# Side-chain swaps in a minibinder for a nuclear transport factor 2 family protein

The target is a nuclear transport factor 2 family protein from Bradyrhizobium.

Target sequence: MTELPNLHPAAAASLEKWHAMIAGKDLGDLPSITHPEVVFHMPTAINPYHGIEPLVLTMSNAVQIFEEFSYHRQAATADGRNVVLEFSAKVGGKMAKGVDFIRFDGAGKIVELEVMMRPLSGAQALATEMAKRISGALPAESEVK

Starting binder: SKDPTAEEVLALFDEAKAATRENGLDTSDLDEAERKFRKSKGSPTTRRRYGILLGFIISVMRAAQ

The two are predicted to dock like this:
């Protein structure tokens, strides 16, 4: 793991937890490092989502879909508040690369996440795999009113 | 408030399926998910979660087209 000497200590602590959650494919503790009003930019969407629920829901499914996930280059901005993490993965056998661009507040909470992906066929494969998971995420009959 | 109605979620299913077809891809997973949604119809939590994931699928499929 490459060190980021410019990163604010509270953000670095949160980033360590981020990596542990990604490696374990378990984002249940993501709220503990995330601001409740977090802004989440999905690949290809003009409008972001707001709040912890869309972030946890989407990322929890994405970490299960990605195969051979690996982080590569990383950098931090001079203010110590932003980090960029380059990743690669396979999705349904197709190559995908992207970046997680993460902004932290002064307490080290994630206030913004922007995910960018290439190529487009890799992003499409992610959507295809997500469609397979959408109905399995929710108990159907116990919630009918 | 911000929770979608059942009709709004069904409209998102229609959009997701149309966008998937425009990419030449099969919609059977979305057909099955819609069928399960119609049986539950859903708490606000269920409708919100479907909306989030369908929105993601729509955004990707439209960009790919």
């Amino acid at each position: 793991m490459t060190e980021l000497p410019n990163l604010h200590p509270a953000a670095a602590a949160s980033l360590e937890k981020w990596h542990a959650m990604i490696a374990g494919k378990d984002l249940g503790d993501l709220p503990s490092i995330t601001h409740p009003e977090v802004v989440f930019h999905m690949p290809t969407a003009i409008n972001p989502y707001h709040g912890i629920e869309p972030l946890v829901l989407t990322m929890s499914n994405a970490v299960q879909i990605f195969e051979e996930f690996s982080y590569h280059r990383q950098a931090a901005t001079a203010d110590g508040r932003n980090v960029v993490l380059e990743f690669s993965a396979k999705v349904g056998g197709k190559m995908a690369k992207g970046v997680d661009f993460i902004r932290f507040d002064g307490a080290g909470k994630i206030v913004e996440l922007e995910v960018m992906m290439r190529p487009l066929s890799g992003a499409q494969a992610l959507a295809t795999e997500m469609a397979k998971r959408i109905s399995g995420a929710l108990p159907a009959e116990s919630e009918v009113k | 408030s911000k929770d979608p109605t059942a009709e709004e979620v069904l409209a998102l299913f229609d959009e997701a399926k149309a966008a998937t077809r425009e990419n030449g891809l099969d919609t059977s997973d979305l057909d099955e998910a819609e069928r399960k949604f119609r049986k539950s119809k859903g708490s606000p939590t269920t409708r919100r979660r479907y909306g989030i994931l369908l929105g993601f699928i729509i955004s990707v499929m439209r960009a790919a087209q």

Every structure and every effect on binding described here is a computational prediction, not a measurement.

## Phe56Leu

The complex with the Phe56Leu mutant is likely much looser than with the starting binder. Phe56, in the binder's third helix, lies against target Met42, Leu126, Ala127 and Met130. Leucine instead meets target Tyr49, Pro54 and Ile134 as the binder shifts, and binder Asn23 and Leu25 lose target Gln124. In this sequence, the ring seems to help hold the binder in position.

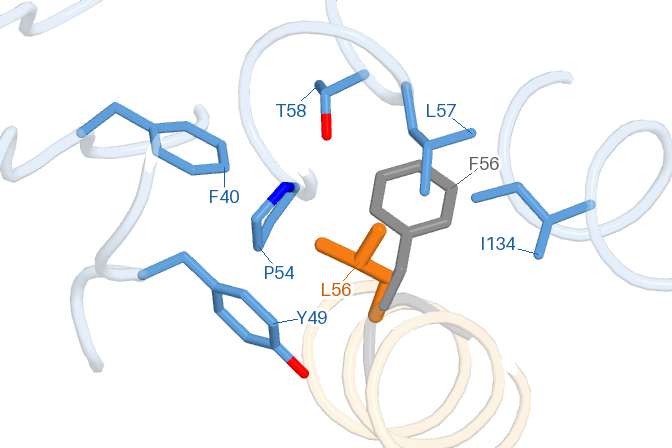
Phe56Leu near target Tyr49, Pro54 and Ile134, with the old binder overlaid on the new pose, the old side chain gray, the new one orange and target residues blue. Only one of the repeated predictions is pictured each time, with dashes for its possible hydrogen bonds; the description keeps to bonds found in a majority of the models.

## Leu54Phe + Ile57Val

Predicted binding deteriorates sharply after Leu54Phe + Ile57Val. Both third-helix positions keep their target partners: Ile134 for residue 54, and Met130 and Ala131 for residue 57. Elsewhere, binder Arg49 loses its salt bridge to target Glu53, and binder Val60 its backbone hydrogen bond to target Thr44. Enlarging one side chain while shrinking another may seat the helix less well.

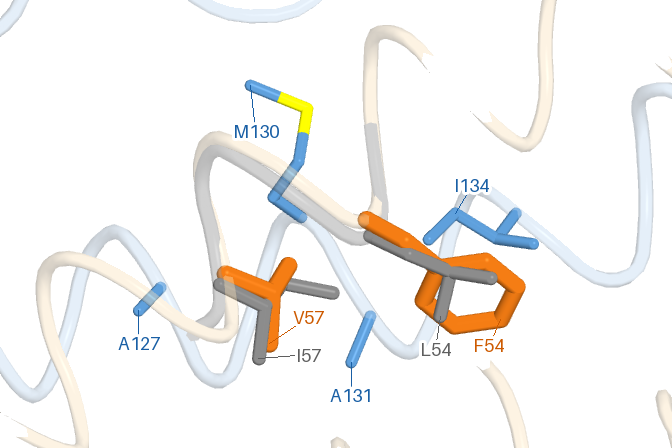
Leu54Phe + Ile57Val beside target Met130, Ala131 and Ile134.

## Leu25His + Ala33Leu

The Leu25His + Ala33Leu mutant's predicted affinity is far below that of the best design so far, still the starting binder. Originally, the loop residue Leu25 rests against target Gln124, and Ala33 in the second helix against target Ser135. The mutant cannot be placed reliably on the target, so its contacts cannot explain the result.

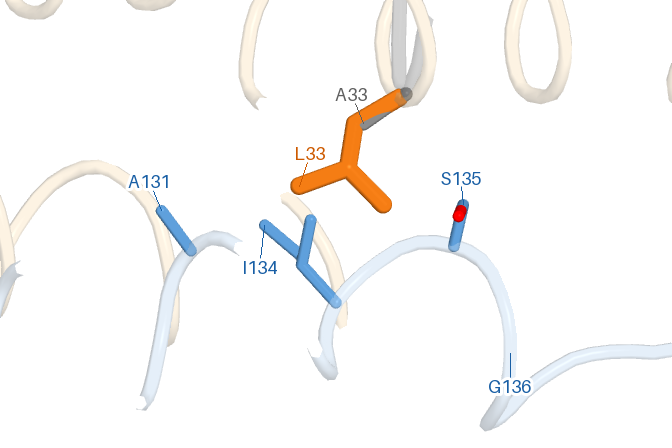
Ala33Leu near target Ile134 and Ser135, with the mutant overlaid on the earlier pose.

## Ala33Ile + Gly55Asn

With Ala33Ile + Gly55Asn, the complex is likely looser. Binder residue 33 trades target Ser135 for Leu138, while Asn55 finds no lasting partner where glycine grazed target Tyr49. The binder shifts, losing the backbone hydrogen bond from its Ile52 to target Tyr49 and the contact between its Leu54 and target Ile134. Extra bulk at either site may be responsible.

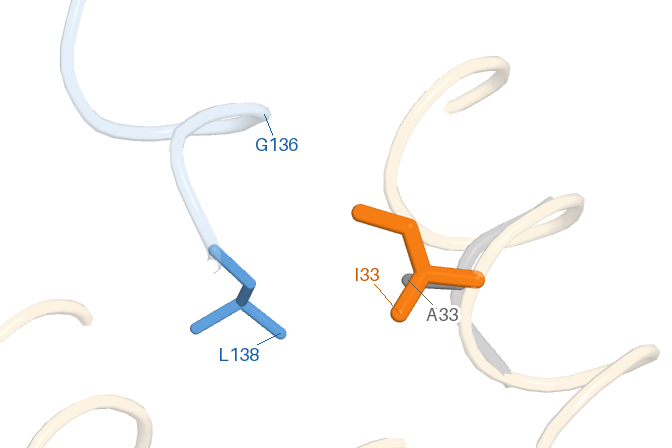
Ala33Ile near target Gly136 and Leu138, with the old binder overlaid on the new pose.

## Asp29Glu + Leu54Ala

Modelled binding falls steeply after Asp29Glu + Leu54Ala. Before the swaps, Asp29 in the binder's second helix touches target Ala131 and Lys132, and binder Leu54 covers target Ile134. Alanine offers much less nonpolar surface than leucine, which could matter, but no dependable arrangement emerges to show what changes.

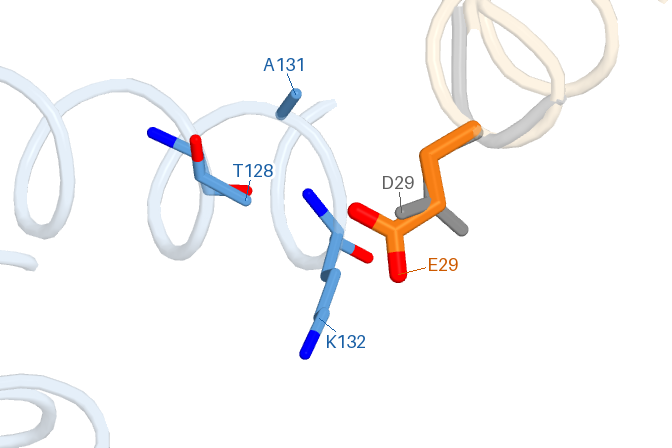
Asp29Glu near target Ala131 and Lys132, with the mutant overlaid on the earlier pose.

## Gly42Asn + Thr45Arg + Ile52Met

The Gly42Asn + Thr45Arg + Ile52Met mutant is expected to have much lower affinity. Binder residues 42 and 45 go from marginal contact to nothing persistent. Met52 keeps isoleucine's backbone hydrogen bond to target Tyr49 and stays against target Pro54 and Leu57, but leans toward target Glu53. Binder Arg49 loses its salt bridge to that glutamate, a plausible cost.

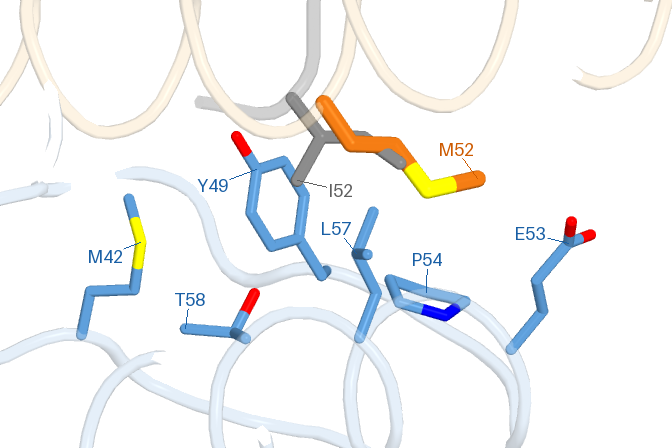
Ile52Met among target Tyr49, Glu53, Pro54 and Leu57.

## Lys36Arg + Ser40Asn

The complex bearing Lys36Arg + Ser40Asn is likely about as tight as with the best design so far. Arg36 only brushes target Ser135, where lysine rested, and binder residue 40 skims the target's tail before and after. Preserving charge and polarity at this edge of the second helix apparently changes little. Neither swap is kept.

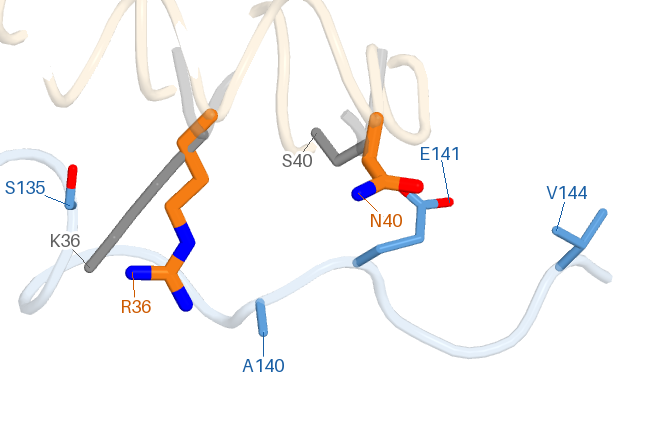
Lys36Arg + Ser40Asn near target Ser135, Ala140 and Glu141.

## Asp29Gln + Phe56Met

Computed binding worsens greatly after Asp29Gln + Phe56Met. The binder adopts a different pose, with Gln29 moving from target Ala131 and Lys132 to Gly136. Met56 leaves the target patch around Met42 and Met130 for Tyr49, Pro54 and Ile134. This echoes Phe56Leu, suggesting that loss of the ring contributes, although the swap at 29 may too.

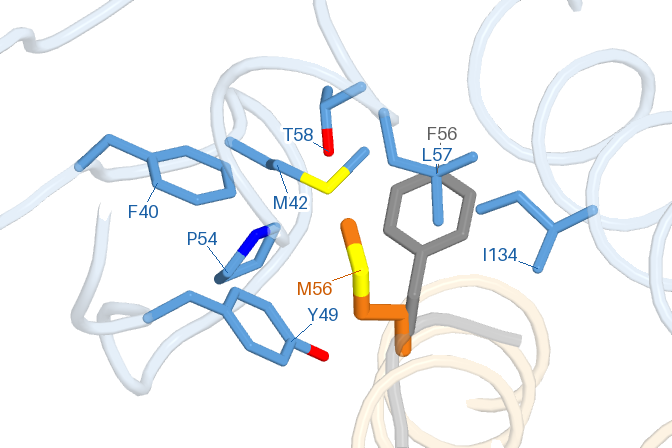
Phe56Met near target Tyr49, Pro54 and Ile134, with the old binder overlaid on the new pose.

## Leu30Phe + Arg48Asn + Ser59Thr

Predicted affinity is far lower for Leu30Phe + Arg48Asn + Ser59Thr. Neutral Asn48 gives up arginine's salt bridge to target Glu53. Thr59 touches target Met42 instead of forming serine's hydrogen bonds to Thr44, and binder residue 30 slides from target Ala131 to Ser135 as the pose moves. Polar anchors vanish at both ends of the third helix, so no single swap can be blamed.

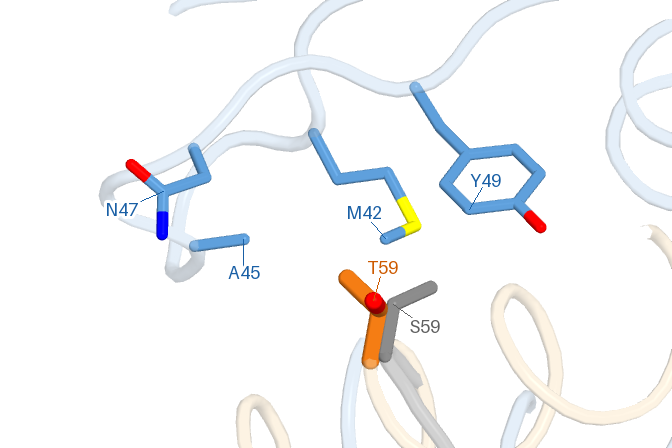
Ser59Thr near target Met42, Ala45 and Tyr49, with the old binder overlaid on the new pose.

## Ala19Leu + Asp29Ala

The complex with Ala19Leu + Asp29Ala is likely tighter than with the starting binder. Residue 19, in the binder's first helix, does not engage the target in either form. Ala29 retains aspartate's contacts with target Ala131 and Lys132. Alanine favors a helix and may fit this spot better than a carboxylate, while Leu19 might steady the binder's fold; their contributions cannot be separated. This mutant becomes the best design so far.

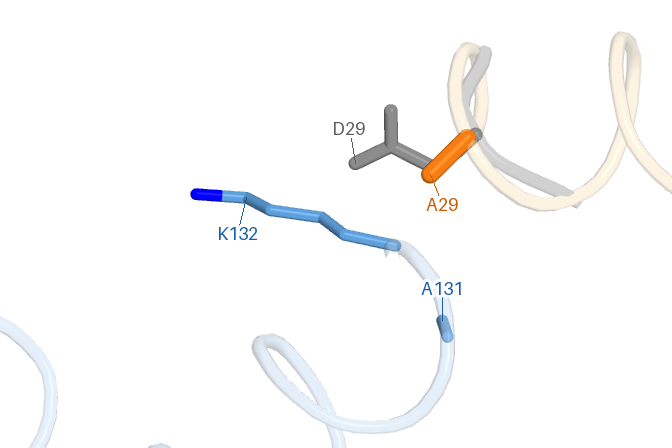
Asp29Ala beside target Ala131 and Lys132.

## Tyr50Val

Predicted binding improves after Tyr50Val. Valine, in the binder's third helix, keeps tyrosine's contact with target Ile134, and binder Lys36 and Phe37 now reach target Leu138. Removing the large ring may let that leucine settle against the second helix. The gain belongs to this lone swap, which is carried forward.

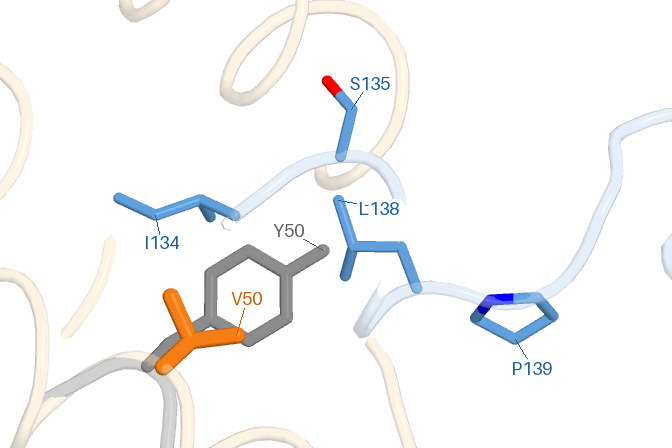
Tyr50Val near target Ile134 and Leu138.

## Glu8Asp

The Glu8Asp mutant seemingly has about the same predicted affinity as the best design so far. Neither acid engages the target from this spot in the binder's first helix, and the charge is unchanged. Glu8 stays.

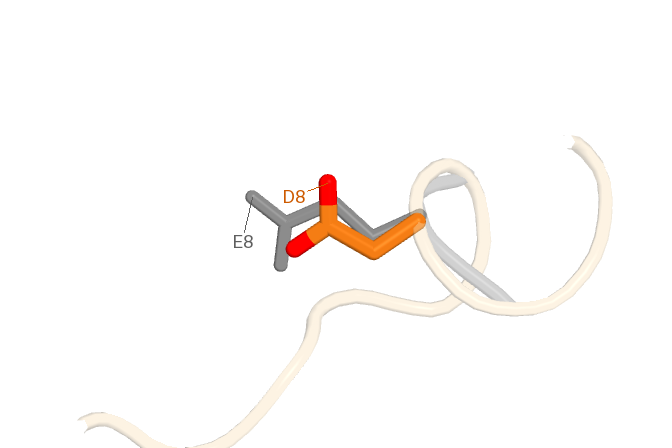
Glu8Asp, with no target residue close enough to draw.

## Ile52Phe + Ala64Arg

With Ile52Phe + Ala64Arg, the complex is likely looser than with the best design so far. Phe52 keeps isoleucine's target partners, Tyr49, Pro54 and Leu57, and adds Glu53. Near the binder's end, Arg64 only grazes target Leu120, which alanine sat against, and binder Ser59 loses a hydrogen bond to target Thr44. A long, charged side chain may suit that nonpolar spot poorly, though the new ring could also interfere.

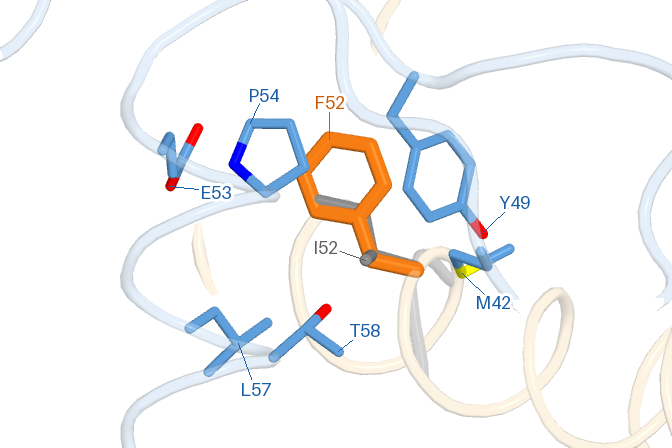
Ile52Phe among target Tyr49, Glu53, Pro54 and Leu57.

## Lys36Asp + Ile57Leu

Modelled binding deteriorates markedly after Lys36Asp + Ile57Leu. Asp36 loses lysine's hydrogen bond to the backbone of target Ser135 and its contact with Leu138, while bringing negative charge near target Glu141. The binder's new Leu57 keeps target Ala127 but lets go of Met130 and Ala131. Either the charge reversal or the altered branching could account for the drop.

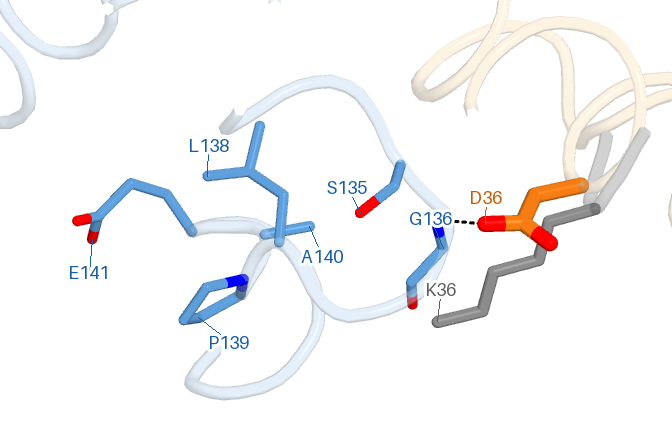
Lys36Asp near target Ser135, Leu138 and Glu141.

## Phe37His + Arg49Tyr + Val50Ile

Affinity is predicted to be lower for Phe37His + Arg49Tyr + Val50Ile. The more polar His37 largely withdraws from target Leu138. Tyrosine at binder position 49 still touches target Leu57 but cannot replace arginine's salt bridge to Glu53. Ile50 reaches both target Ile134 and Leu138, apparently without making up for the losses.

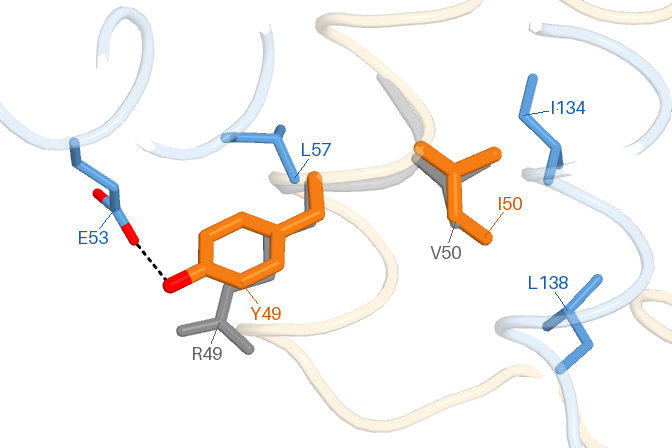
Arg49Tyr + Val50Ile near target Glu53, Leu57, Ile134 and Leu138.

## Leu25Phe + Gly42Ala + Phe56Leu

The complex bearing Leu25Phe + Gly42Ala + Phe56Leu is likely tighter than with the best design so far. Phe25 keeps target Gln124 and extends to Thr128, while binder residue 42 remains out of contact. Leu56 stays against target Met42 and Met130, though it gives up Leu126 and Ala127, and binder Ile52 loses its backbone hydrogen bond to target Tyr49.

Phe56Leu alone displaced the starting binder, so its effect seems to depend on context. Perhaps Phe25 and the swaps already adopted now hold the pose; leucine itself need not be beneficial. All three swaps are carried forward.

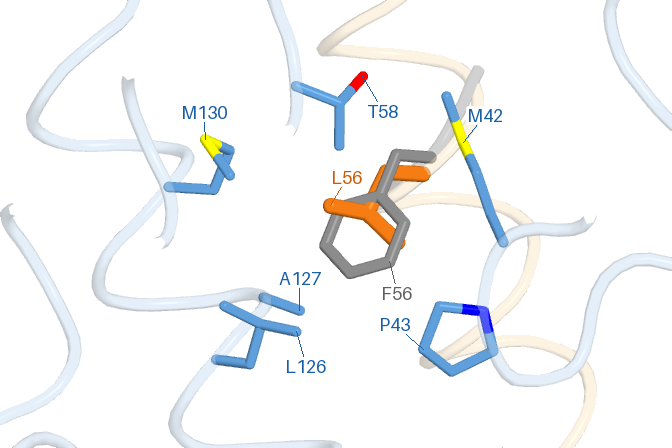
Phe56Leu near target Met42, Leu126, Ala127 and Met130.

## Glu22Ala + Arg35Glu

Predicted binding remains comparable after Glu22Ala + Arg35Glu. Binder residue 22 has no regular target partner in either form. In the second helix, Glu35 forfeits arginine's salt bridge to target Glu141, which suggests that this peripheral pairing adds little. Neither swap is adopted.

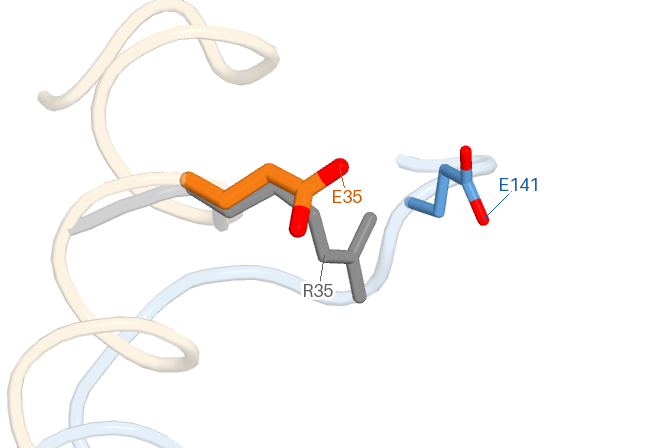
Arg35Glu near target Glu141.

## The final design

The best design overall carries Ala19Leu + Leu25Phe + Asp29Ala + Gly42Ala + Tyr50Val + Phe56Leu. It is predicted to bind far better than the starting binder, with a confidently modelled interface.

Final binder: SKDPTAEEVLALFDEAKALTRENGFDTSALDEAERKFRKSKASPTTRRRVGILLGLIISVMRAAQ

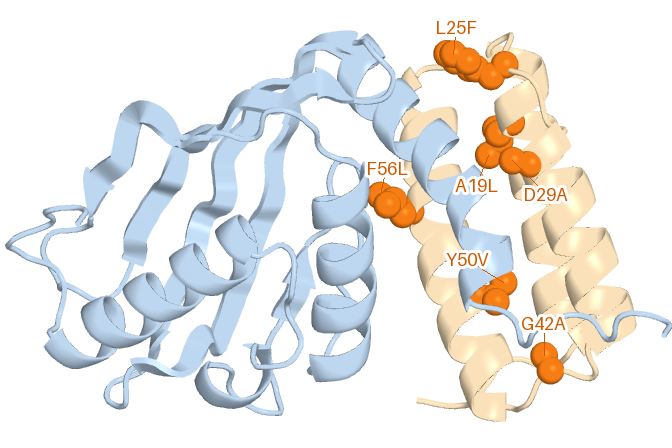
The whole final complex, with the target pale blue, the binder pale orange and side chains that differ from the start as orange spheres.

## What this target wants from a binder

The predictions favor a nonpolar face on the binder's third helix, with Ile52, Leu53, Leu54, Leu56, Ile57 and Val60 covering target Met42, Pro54, Leu57, Ala127, Met130 and Ile134. Shape appears to matter, since mutants altering positions 52, 54 or 57 all fare worse, though always alongside other swaps. Position 56 accepts leucine in the later design but prefers phenylalanine in the starting one. The clearest single gain is valine in place of tyrosine at 50.

Around this core, the predictions favor keeping binder Arg48 and Arg49 opposite target Glu53, and Ser59 hydrogen-bonded to target Thr44. They also lean toward binder Phe25 against target Gln124 and Thr128, Phe37 against target Leu138, a positive side chain at 36, and small residues at 29, 33 and 64.

These preferences come mostly from combined swaps and are tentative. The changes to avoid are those accompanying weaker predicted binding: added bulk at 33 or 64, an acid at 36, and loss of the polar links to target Glu53 and Thr44.